A tryptophan sits on one helix of our target site, with a histidine on another helix and a glycine-rich loop leading into two leucines. The target is a TerB family tellurite resistance protein from Bacteroidota, and the binder is a 68-residue minibinder with two helices.

Target sequence: MPKEFDKLTEAEQQQLLDAIPLITILIAGADGEMDHNELKWAEKMTNIRSYDNNKLQEYFKMVGERFAPRIDELIQELPDDTEARQAILSNRLAALNPILHKIDDFDAAIYYKNFRTFAKHVAESSGGLLRFLSIGPKEAELIELPMLDEF

Starting binder sequence: MTKKEMKEMLIEIFYEQQSVVPDLFKIDDEIEKNSEVSKETQLLVHSIILNTQDSGILVVEVIKELQQ

Computed backbone of the complex, before any changes:
């Protein structure tokens, strides 16, 4: 268990673990359809990061333990309408802000950077980062995860 | 060379560079099916894909800087 989780309730820990699945759905579904390949690659990226010698290794191990079933659970809770889905996902990701403010500033910055890099990797697997950015100015902004405070 | 010309070249570089990613995904899928391929080899293939994606992210950042 990551040491920064000691400052968090079990519910807050689960919300932080949900960040990666939520980002995956937000970015993979931005043009209206979620491609199985994008979800598969997101799972593999989570797995790579759980083995890499990086500061969030333990976090990604925990995310990876239930990644696929958690994605399925979250998708079932979300509307099919792209705009409605994006609004709900943005609100759930914004709820991470008070959680990230509870942990050390150094750790929060690492989460923030990793979330934004992860989002860009998902976009690249869905036919290219430039293609994602050309969908529209709102989608170009989403890749930067603007609902998160700057850590 | 003008900023516009550099940007056009970088866009071409991006697409040429990223055009290898679908083939890398195909290789990854074949490795996943093959139980004799080591986990270490599988992670190297995943790292190649991520490094290619990371390079693409940097190219896009340079393109954004040239647009101003």
């Amino acid at each position: 268990m990551p040491k920064e989780f000691d400052k968090l309730t079990e519910a807050e820990q689960q919300q932080l673990l949900d960040a990666i699945p939520l980002i995956t759905i937000l970015i993979a579904g931005a043009d209206g359809e979620m491609d199985h390949n994008e979800l598969k690659w997101a799972e593999k990226m989570t797995n790579i990061r759980s083995y890499d010698n990086n500061k969030l290794q333990e976090y990604f191990k925990m995310v990876g333990e239930r990644f696929a079933p958690r994605i399925d659970e979250l998708i079932q809770e979300l509307p099919d309408d792209t705009e409605a889905r994006q609004a709900i996902l943005s609100n759930r990701l914004a709820a991470l802000n008070p959680i990230l403010h509870k942990i050390d500033d150094f750790d929060a910055a690492i989460y923030y950077k990793n979330f934004r890099t992860f989002a860009k990797h998902v976009a690249e697997s869905s036919g290219g980062l430039l293609r994602f950015l050309s969908i529209g100015p709102k989608e170009a902004e989403l890749i930067e995860l603007p609902m998160l405070d700057e850590f | 060379m003008t900023k516009k010309e550099m940007k056009e070249m970088l866009i071409e570089i991006f697409y040429e560079q990223q055009s290898v990613v679908p083939d890398l995904f195909k290789i990854d899928d074949e490795i996943e099916k093959n139980s004799e391929v080591s986990k270490e080899t599988q992670l190297l293939v995943h790292s190649i894909i991520l490094n290619t994606q990371d390079s693409g992210i940097l190219v896009v950042e340079v393109i954004k800087e040239l647009q101003q």

Every structure here is modelled, and every verdict on binding is predicted from those models, not measured.

At the start, that tryptophan, the target's Trp41, meets the binder's Phe25, His46, Ile49, Leu50 and Gln53. Acidic residues on the binder's first helix pair with the target's Lys40 and Lys44, while the binder's Phe14, Tyr15 and Val60 lie against the target's leucine pair, Leu129 and Leu130. Each mutant is made from the best design so far, and all swaps are in the binder.

Problem: Is swapping glutamine 53 to aspartate, together with lysine 64 to arginine, predicted to gain affinity?

Solution: No, predicted affinity falls. On the second helix, Gln53 hydrogen-bonds to the target's Trp41 and His121 backbone, and Lys64 pairs with the target's Glu144. The mutant cannot be placed reliably, so contacts cannot tell us which swap is responsible.

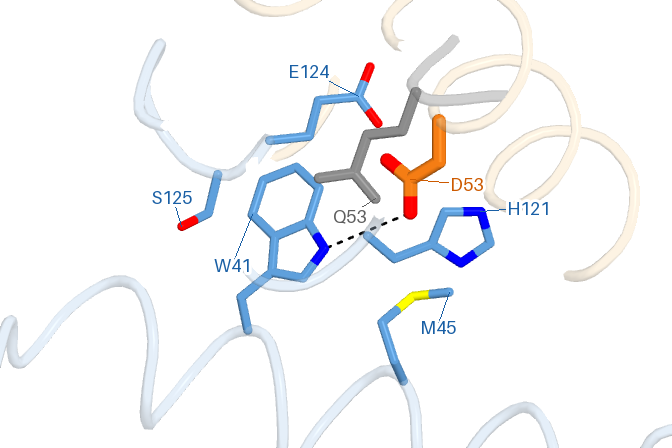
Glutamine 53 to aspartate near the target's Trp41, His121 and Glu124, with the old side chain gray, the new one orange and target residues blue. The close-ups each come from a single predicted structure, whose polar contacts are dashed; the text follows the consensus of the predictions, so the two can differ.

Problem: Should we expect aspartate 28 to asparagine, with glutamate 32 to valine, to be a downgrade?

Solution: Yes, a predicted downgrade. Both first-helix acids form salt bridges with the target's Lys44, and Glu32 also reaches its Lys40. The mutant has no dependable docked position, plausibly because neutral side chains give up that attraction.

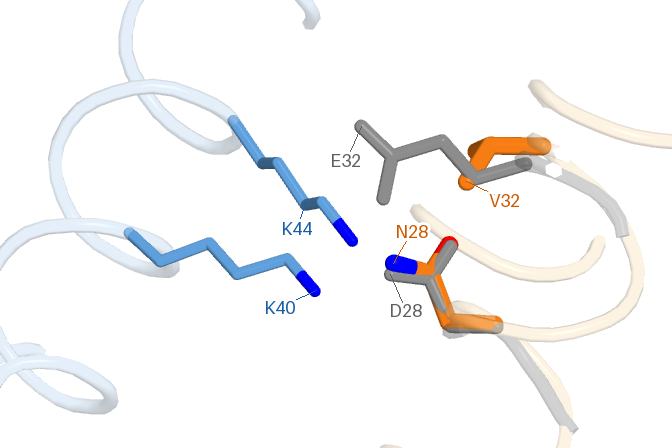
Aspartate 28 to asparagine and glutamate 32 to valine, overlaid on the earlier pose beside the target's Lys40 and Lys44.

Problem: Does glutamine 53 to alanine make a stronger predicted binder?

Solution: Yes, stronger in the model, and we keep it. Alanine gives up glutamine's hydrogen bonds and simply rests against the target's His121. The binder shifts, losing some contacts but bringing its Val21 onto the target's Trp41 and its Phe25 onto the target's Lys44 and Met45. A small side chain may allow a fit worth more than the hydrogen bonds.

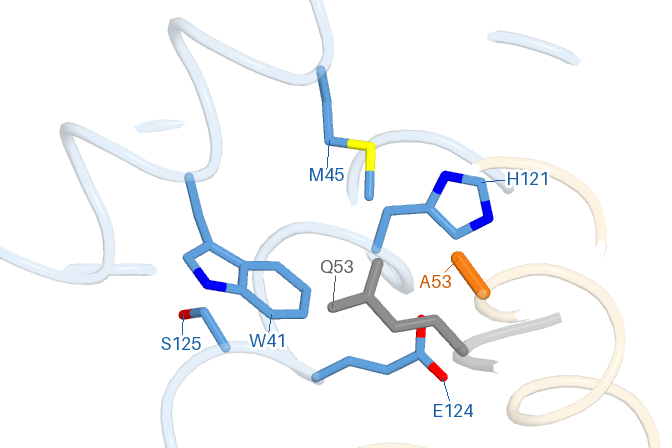
Glutamine 53 to alanine, with the target's Trp41, Met45 and His121.

Problem: Does phenylalanine 14 to arginine improve computed affinity?

Solution: No, computed affinity drops sharply. Phe14, on the first helix, lies against the target's Glu124, Leu129 and Leu130, whereas the arginine mutant finds no convincing placement. A charged group probably suits those greasy leucines poorly.

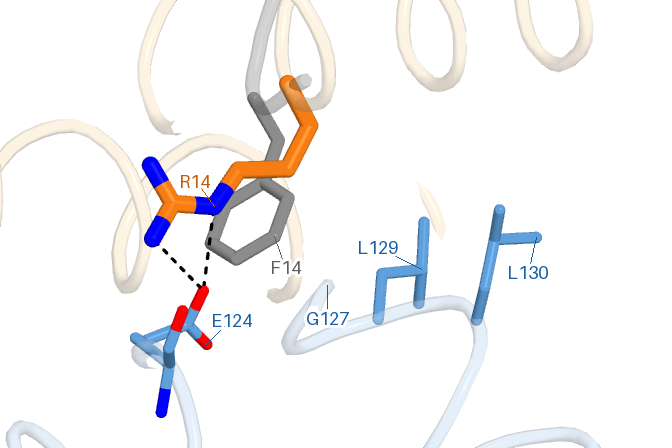
Phenylalanine 14 to arginine, with the target's Glu124, Leu129 and Leu130.

Problem: Would phenylalanine 25 to valine count as a downgrade?

Solution: Yes, it is modelled as one. From the first helix, the ring spans the target's Trp41, Lys44 and Met45, while valine reaches only Trp41. Being hydrophobic seems insufficient here without the size to cover the patch.

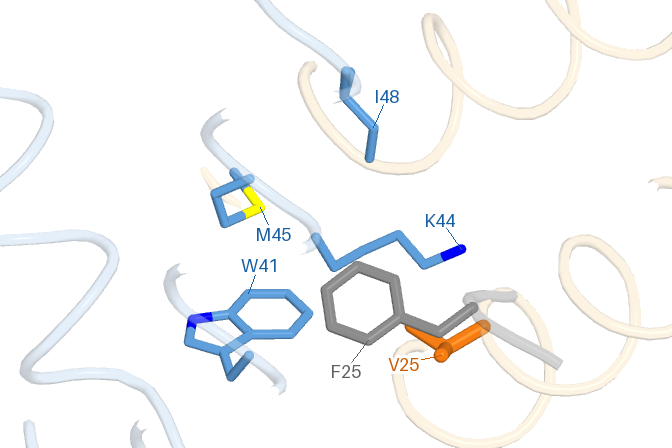
Phenylalanine 25 to valine, with the target's Trp41, Lys44 and Met45.

Problem: Is the glycine 56 to methionine mutant expected to bind more strongly?

Solution: Yes, it is predicted to be stronger, and it becomes the best design so far. Glycine, on the second helix, only grazes the target's Glu124 and Leu129; methionine settles against Glu124. Elsewhere, the binder's His46 gains a hydrogen bond to the target's Asp52, while the binder's Lys64 loses its salt bridge. Methionine may both fill a gap and steady the helix.

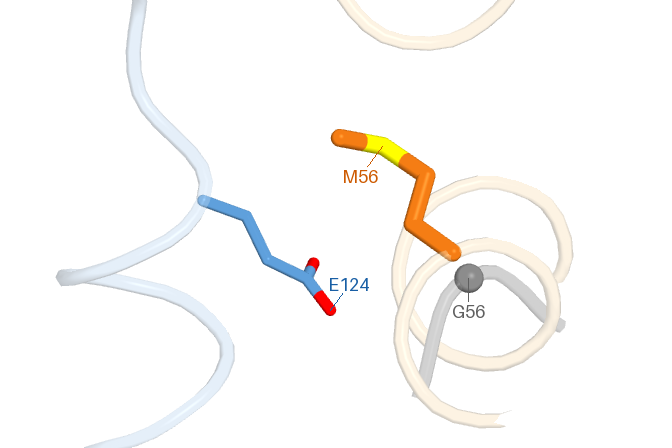
Glycine 56 to methionine, with the target's Glu124.

Problem: Is aspartate 28 to lysine a swap that gains predicted affinity?

Solution: No, the predicted loss is large. Asp28 forms a salt bridge with the target's Lys44, and with lysine in its place no trustworthy complex emerges. Attraction has presumably become repulsion, which agrees with the earlier mutant that removed this acid along with Glu32.

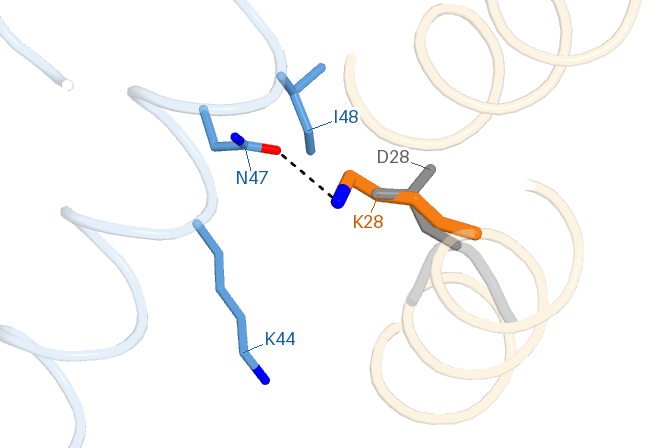
Aspartate 28 to lysine, with the target's Lys44, Asn47 and Ile48.

Problem: Should glutamate 12 to lysine be considered a downgrade?

Solution: No, it is a predicted upgrade, and we carry it forward. Neither residue at this first-helix position keeps a lasting contact with the target, so the contacts do not explain the gain.

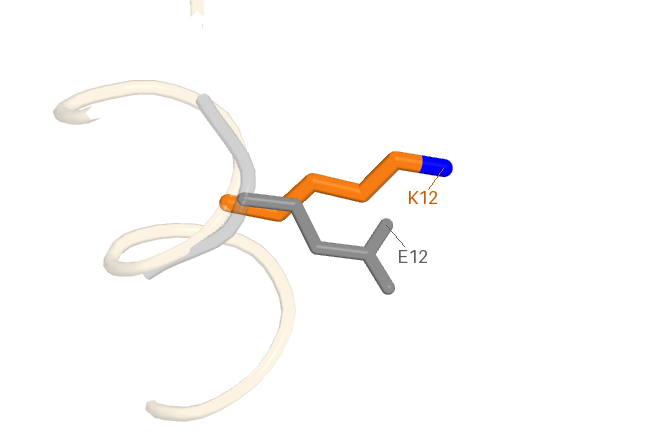
Glutamate 12 to lysine, with no target residue near enough to draw.

Problem: Does valine 60 to tyrosine give stronger modelled binding?

Solution: No, modelled binding is weaker. Valine, on the second helix, now only brushes the target's Leu129 and Leu133, while tyrosine presses against both and against the target's Ile143. The contacts leave the loss unexplained: touching more of the target does not guarantee a better design.

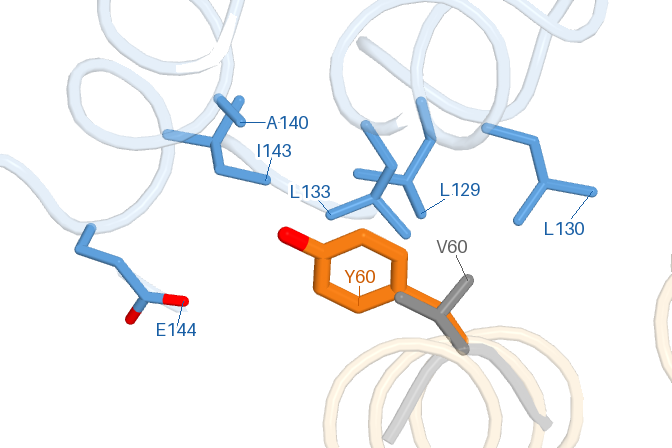
Valine 60 to tyrosine, with the target's Leu129, Leu133 and Ile143.

Problem: Does alanine 53 to serine raise expected affinity?

Solution: No, it lowers expected affinity. Both side chains sit against the target's His121, but serine gains no hydrogen bond to the target. Partly burying an unpaired hydroxyl may be the cost, in keeping with alanine also beating polar glutamine.

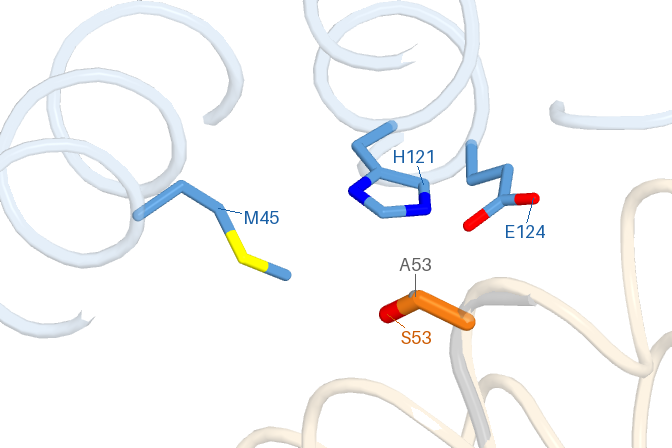
Alanine 53 to serine, with the target's Met45, His121 and Glu124.

Problem: Is phenylalanine 14 to tyrosine, with proline 22 to valine, a downgrade from the best design so far?

Solution: No, the pair is a computed upgrade, and both swaps stay. Tyr14 keeps the ring's contact with the target's Leu129, hydrogen-bonds to that residue's backbone, and adds the target's Glu124 and Gly128. Position 22 hardly meets the target's Trp41 either way, though removing proline could regularize the first helix. The binder's Tyr15, Gln18 and Phe25 also gain contacts. We cannot divide the credit between the swaps.

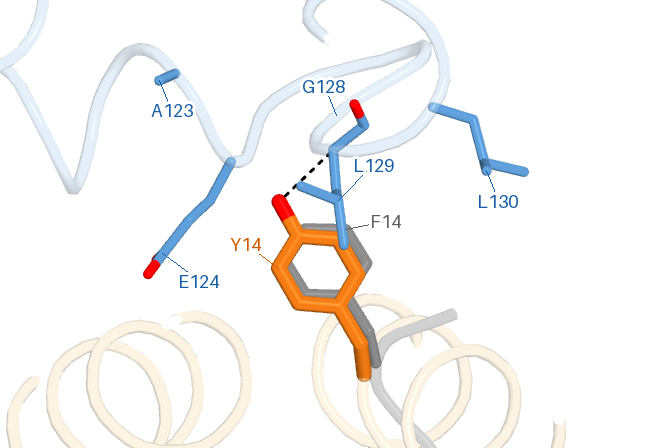
Phenylalanine 14 to tyrosine, with the target's Glu124, Gly128 and Leu129.

Problem: Does glutamine 18 to valine, with methionine 56 to glycine, make a stronger predicted binder?

Solution: No, it is predicted to be far weaker. Gln18, on the first helix, leans on the target's Trp41 and hydrogen-bonds to the target backbone at Glu124 and Ser126, while Met56 covers Glu124. Both replacements merely skim Glu124. Glycine has already fared worse than methionine here, so the lost hydrogen bonds are probably only part of the cause.

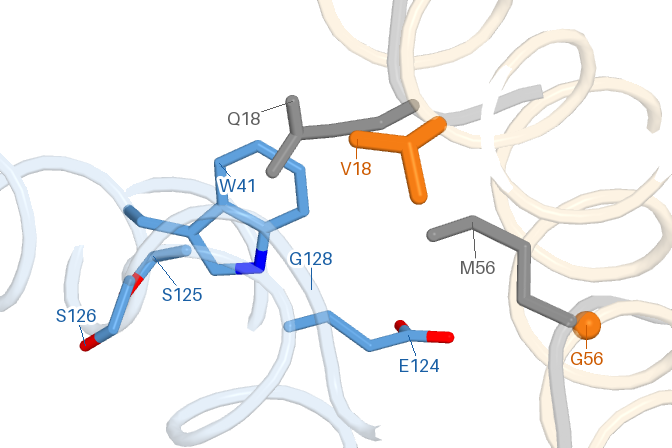
Glutamine 18 to valine and methionine 56 to glycine, with the target's Trp41, Glu124 and Ser126.

Problem: Is there a computed gain in affinity from tyrosine 15 to glutamate plus isoleucine 57 to leucine?

Solution: No, computed affinity falls steeply. Tyr15 hydrogen-bonds to the target backbone at Gly127, Leu129 and Leu130; glutamate holds no stable contact, and neighboring Tyr14 lets go of the target's Gly128 and Leu129. On the second helix, Leu57 keeps the target's Lys120 but trades packing against His121 for Glu124. Losing the loop contacts looks the likelier cause, though this pair cannot prove it.

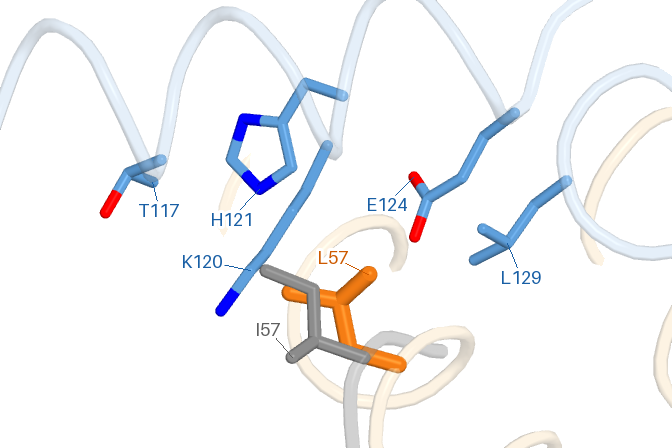
Isoleucine 57 to leucine, with the target's Lys120, His121 and Glu124.

Problem: Ought we to call leucine 43 to lysine a downgrade?

Solution: Yes, the prediction is a downgrade. Leucine, on the second helix, lightly touches the target's Tyr51 and Asp52, and lysine retains only a faint contact with Tyr51. Such marginal contacts offer little explanation.

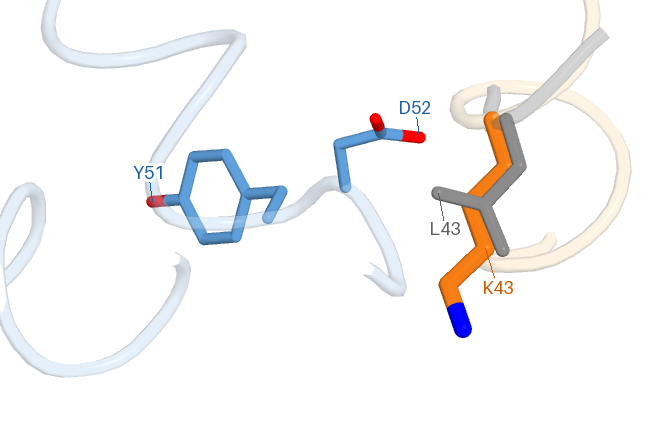
Leucine 43 to lysine, with the target's Tyr51 and Asp52.

Problem: Is the isoleucine 57 to lysine mutant modelled as a stronger binder?

Solution: No, it is modelled as much weaker. Isoleucine nestles against the target's Lys120 and His121, and its backbone hydrogen-bonds to the target's Glu124. Lysine makes only glancing contacts, and the binder's Tyr15 loses hydrogen bonds too. Lost packing and a positive charge beside Lys120 are both plausible causes.

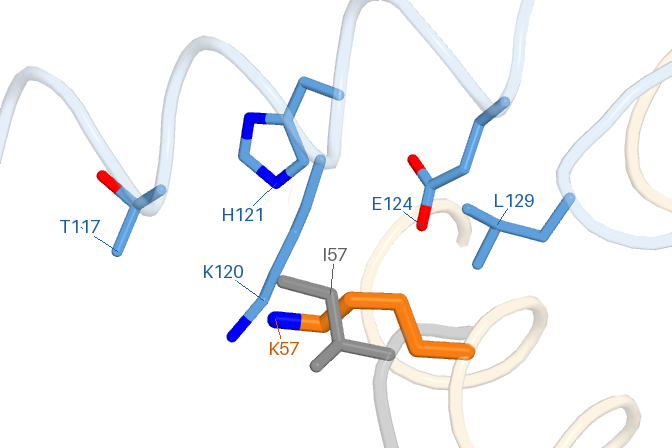
Isoleucine 57 to lysine, with the target's Lys120, His121 and Glu124.

Problem: Does tyrosine 15 to threonine improve predicted affinity?

Solution: No, predicted affinity declines. Tyrosine both packs along and hydrogen-bonds to the target's stretch from Gly127 to Leu130. Threonine, apparently too short, keeps none of this, and the binder's Tyr14 loses its hydrogen bond to the target's Leu129. This single swap shows that Tyr15 matters in its own right.

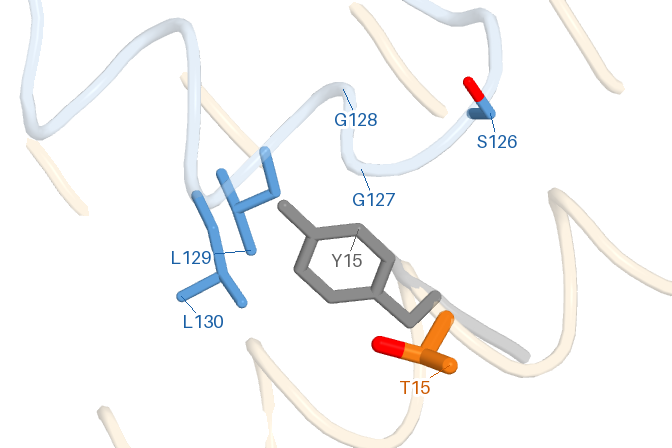
Tyrosine 15 to threonine, with the target's Gly127, Leu129 and Leu130.

The best design overall combines glutamate 12 to lysine, phenylalanine 14 to tyrosine, proline 22 to valine, glutamine 53 to alanine and glycine 56 to methionine. It is predicted to bind far better than the start, and its interface is modelled with confidence.

Final binder sequence: MTKKEMKEMLIKIYYEQQSVVVDLFKIDDEIEKNSEVSKETQLLVHSIILNTADSMILVVEVIKELQQ

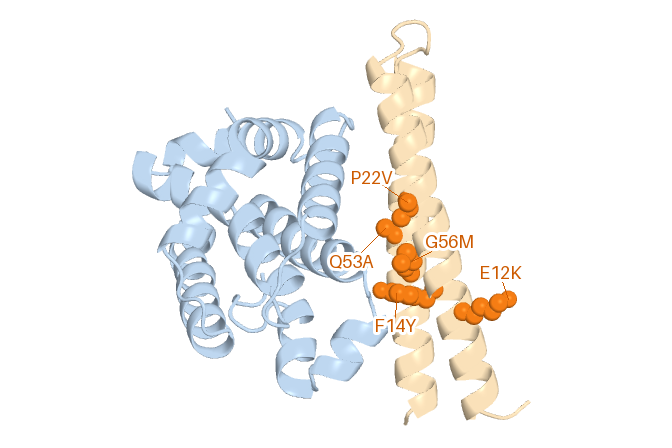
The final complex, with the target pale blue, the binder pale orange and side chains that differ from the start as orange spheres.

What, then, does this target want? On the binder's first helix, the predictions favor aromatic rings at 14 and 15, with tyrosines able to hydrogen-bond to the target backbone around Leu129. They favor a large hydrophobic ring at 25 over the target's Trp41 and Met45, and an acid at 28 facing its Lys44. Gln18 adds hydrogen bonds to the target backbone, although it, like Tyr14 and Val22, is tested only in a pair. Lys12 is preferred without any steady contact.

On the second helix, the predictions favor small, nonpolar alanine at 53 against the target's His121, methionine over glycine at 56 against its Glu124, and hydrophobic isoleucine at 57 against its Lys120 and His121. They argue against positive charge at binder positions 14, 28, 43 and 57, polar side chains at 53, shorter ones at 15 and 25, and bulky tyrosine at 60.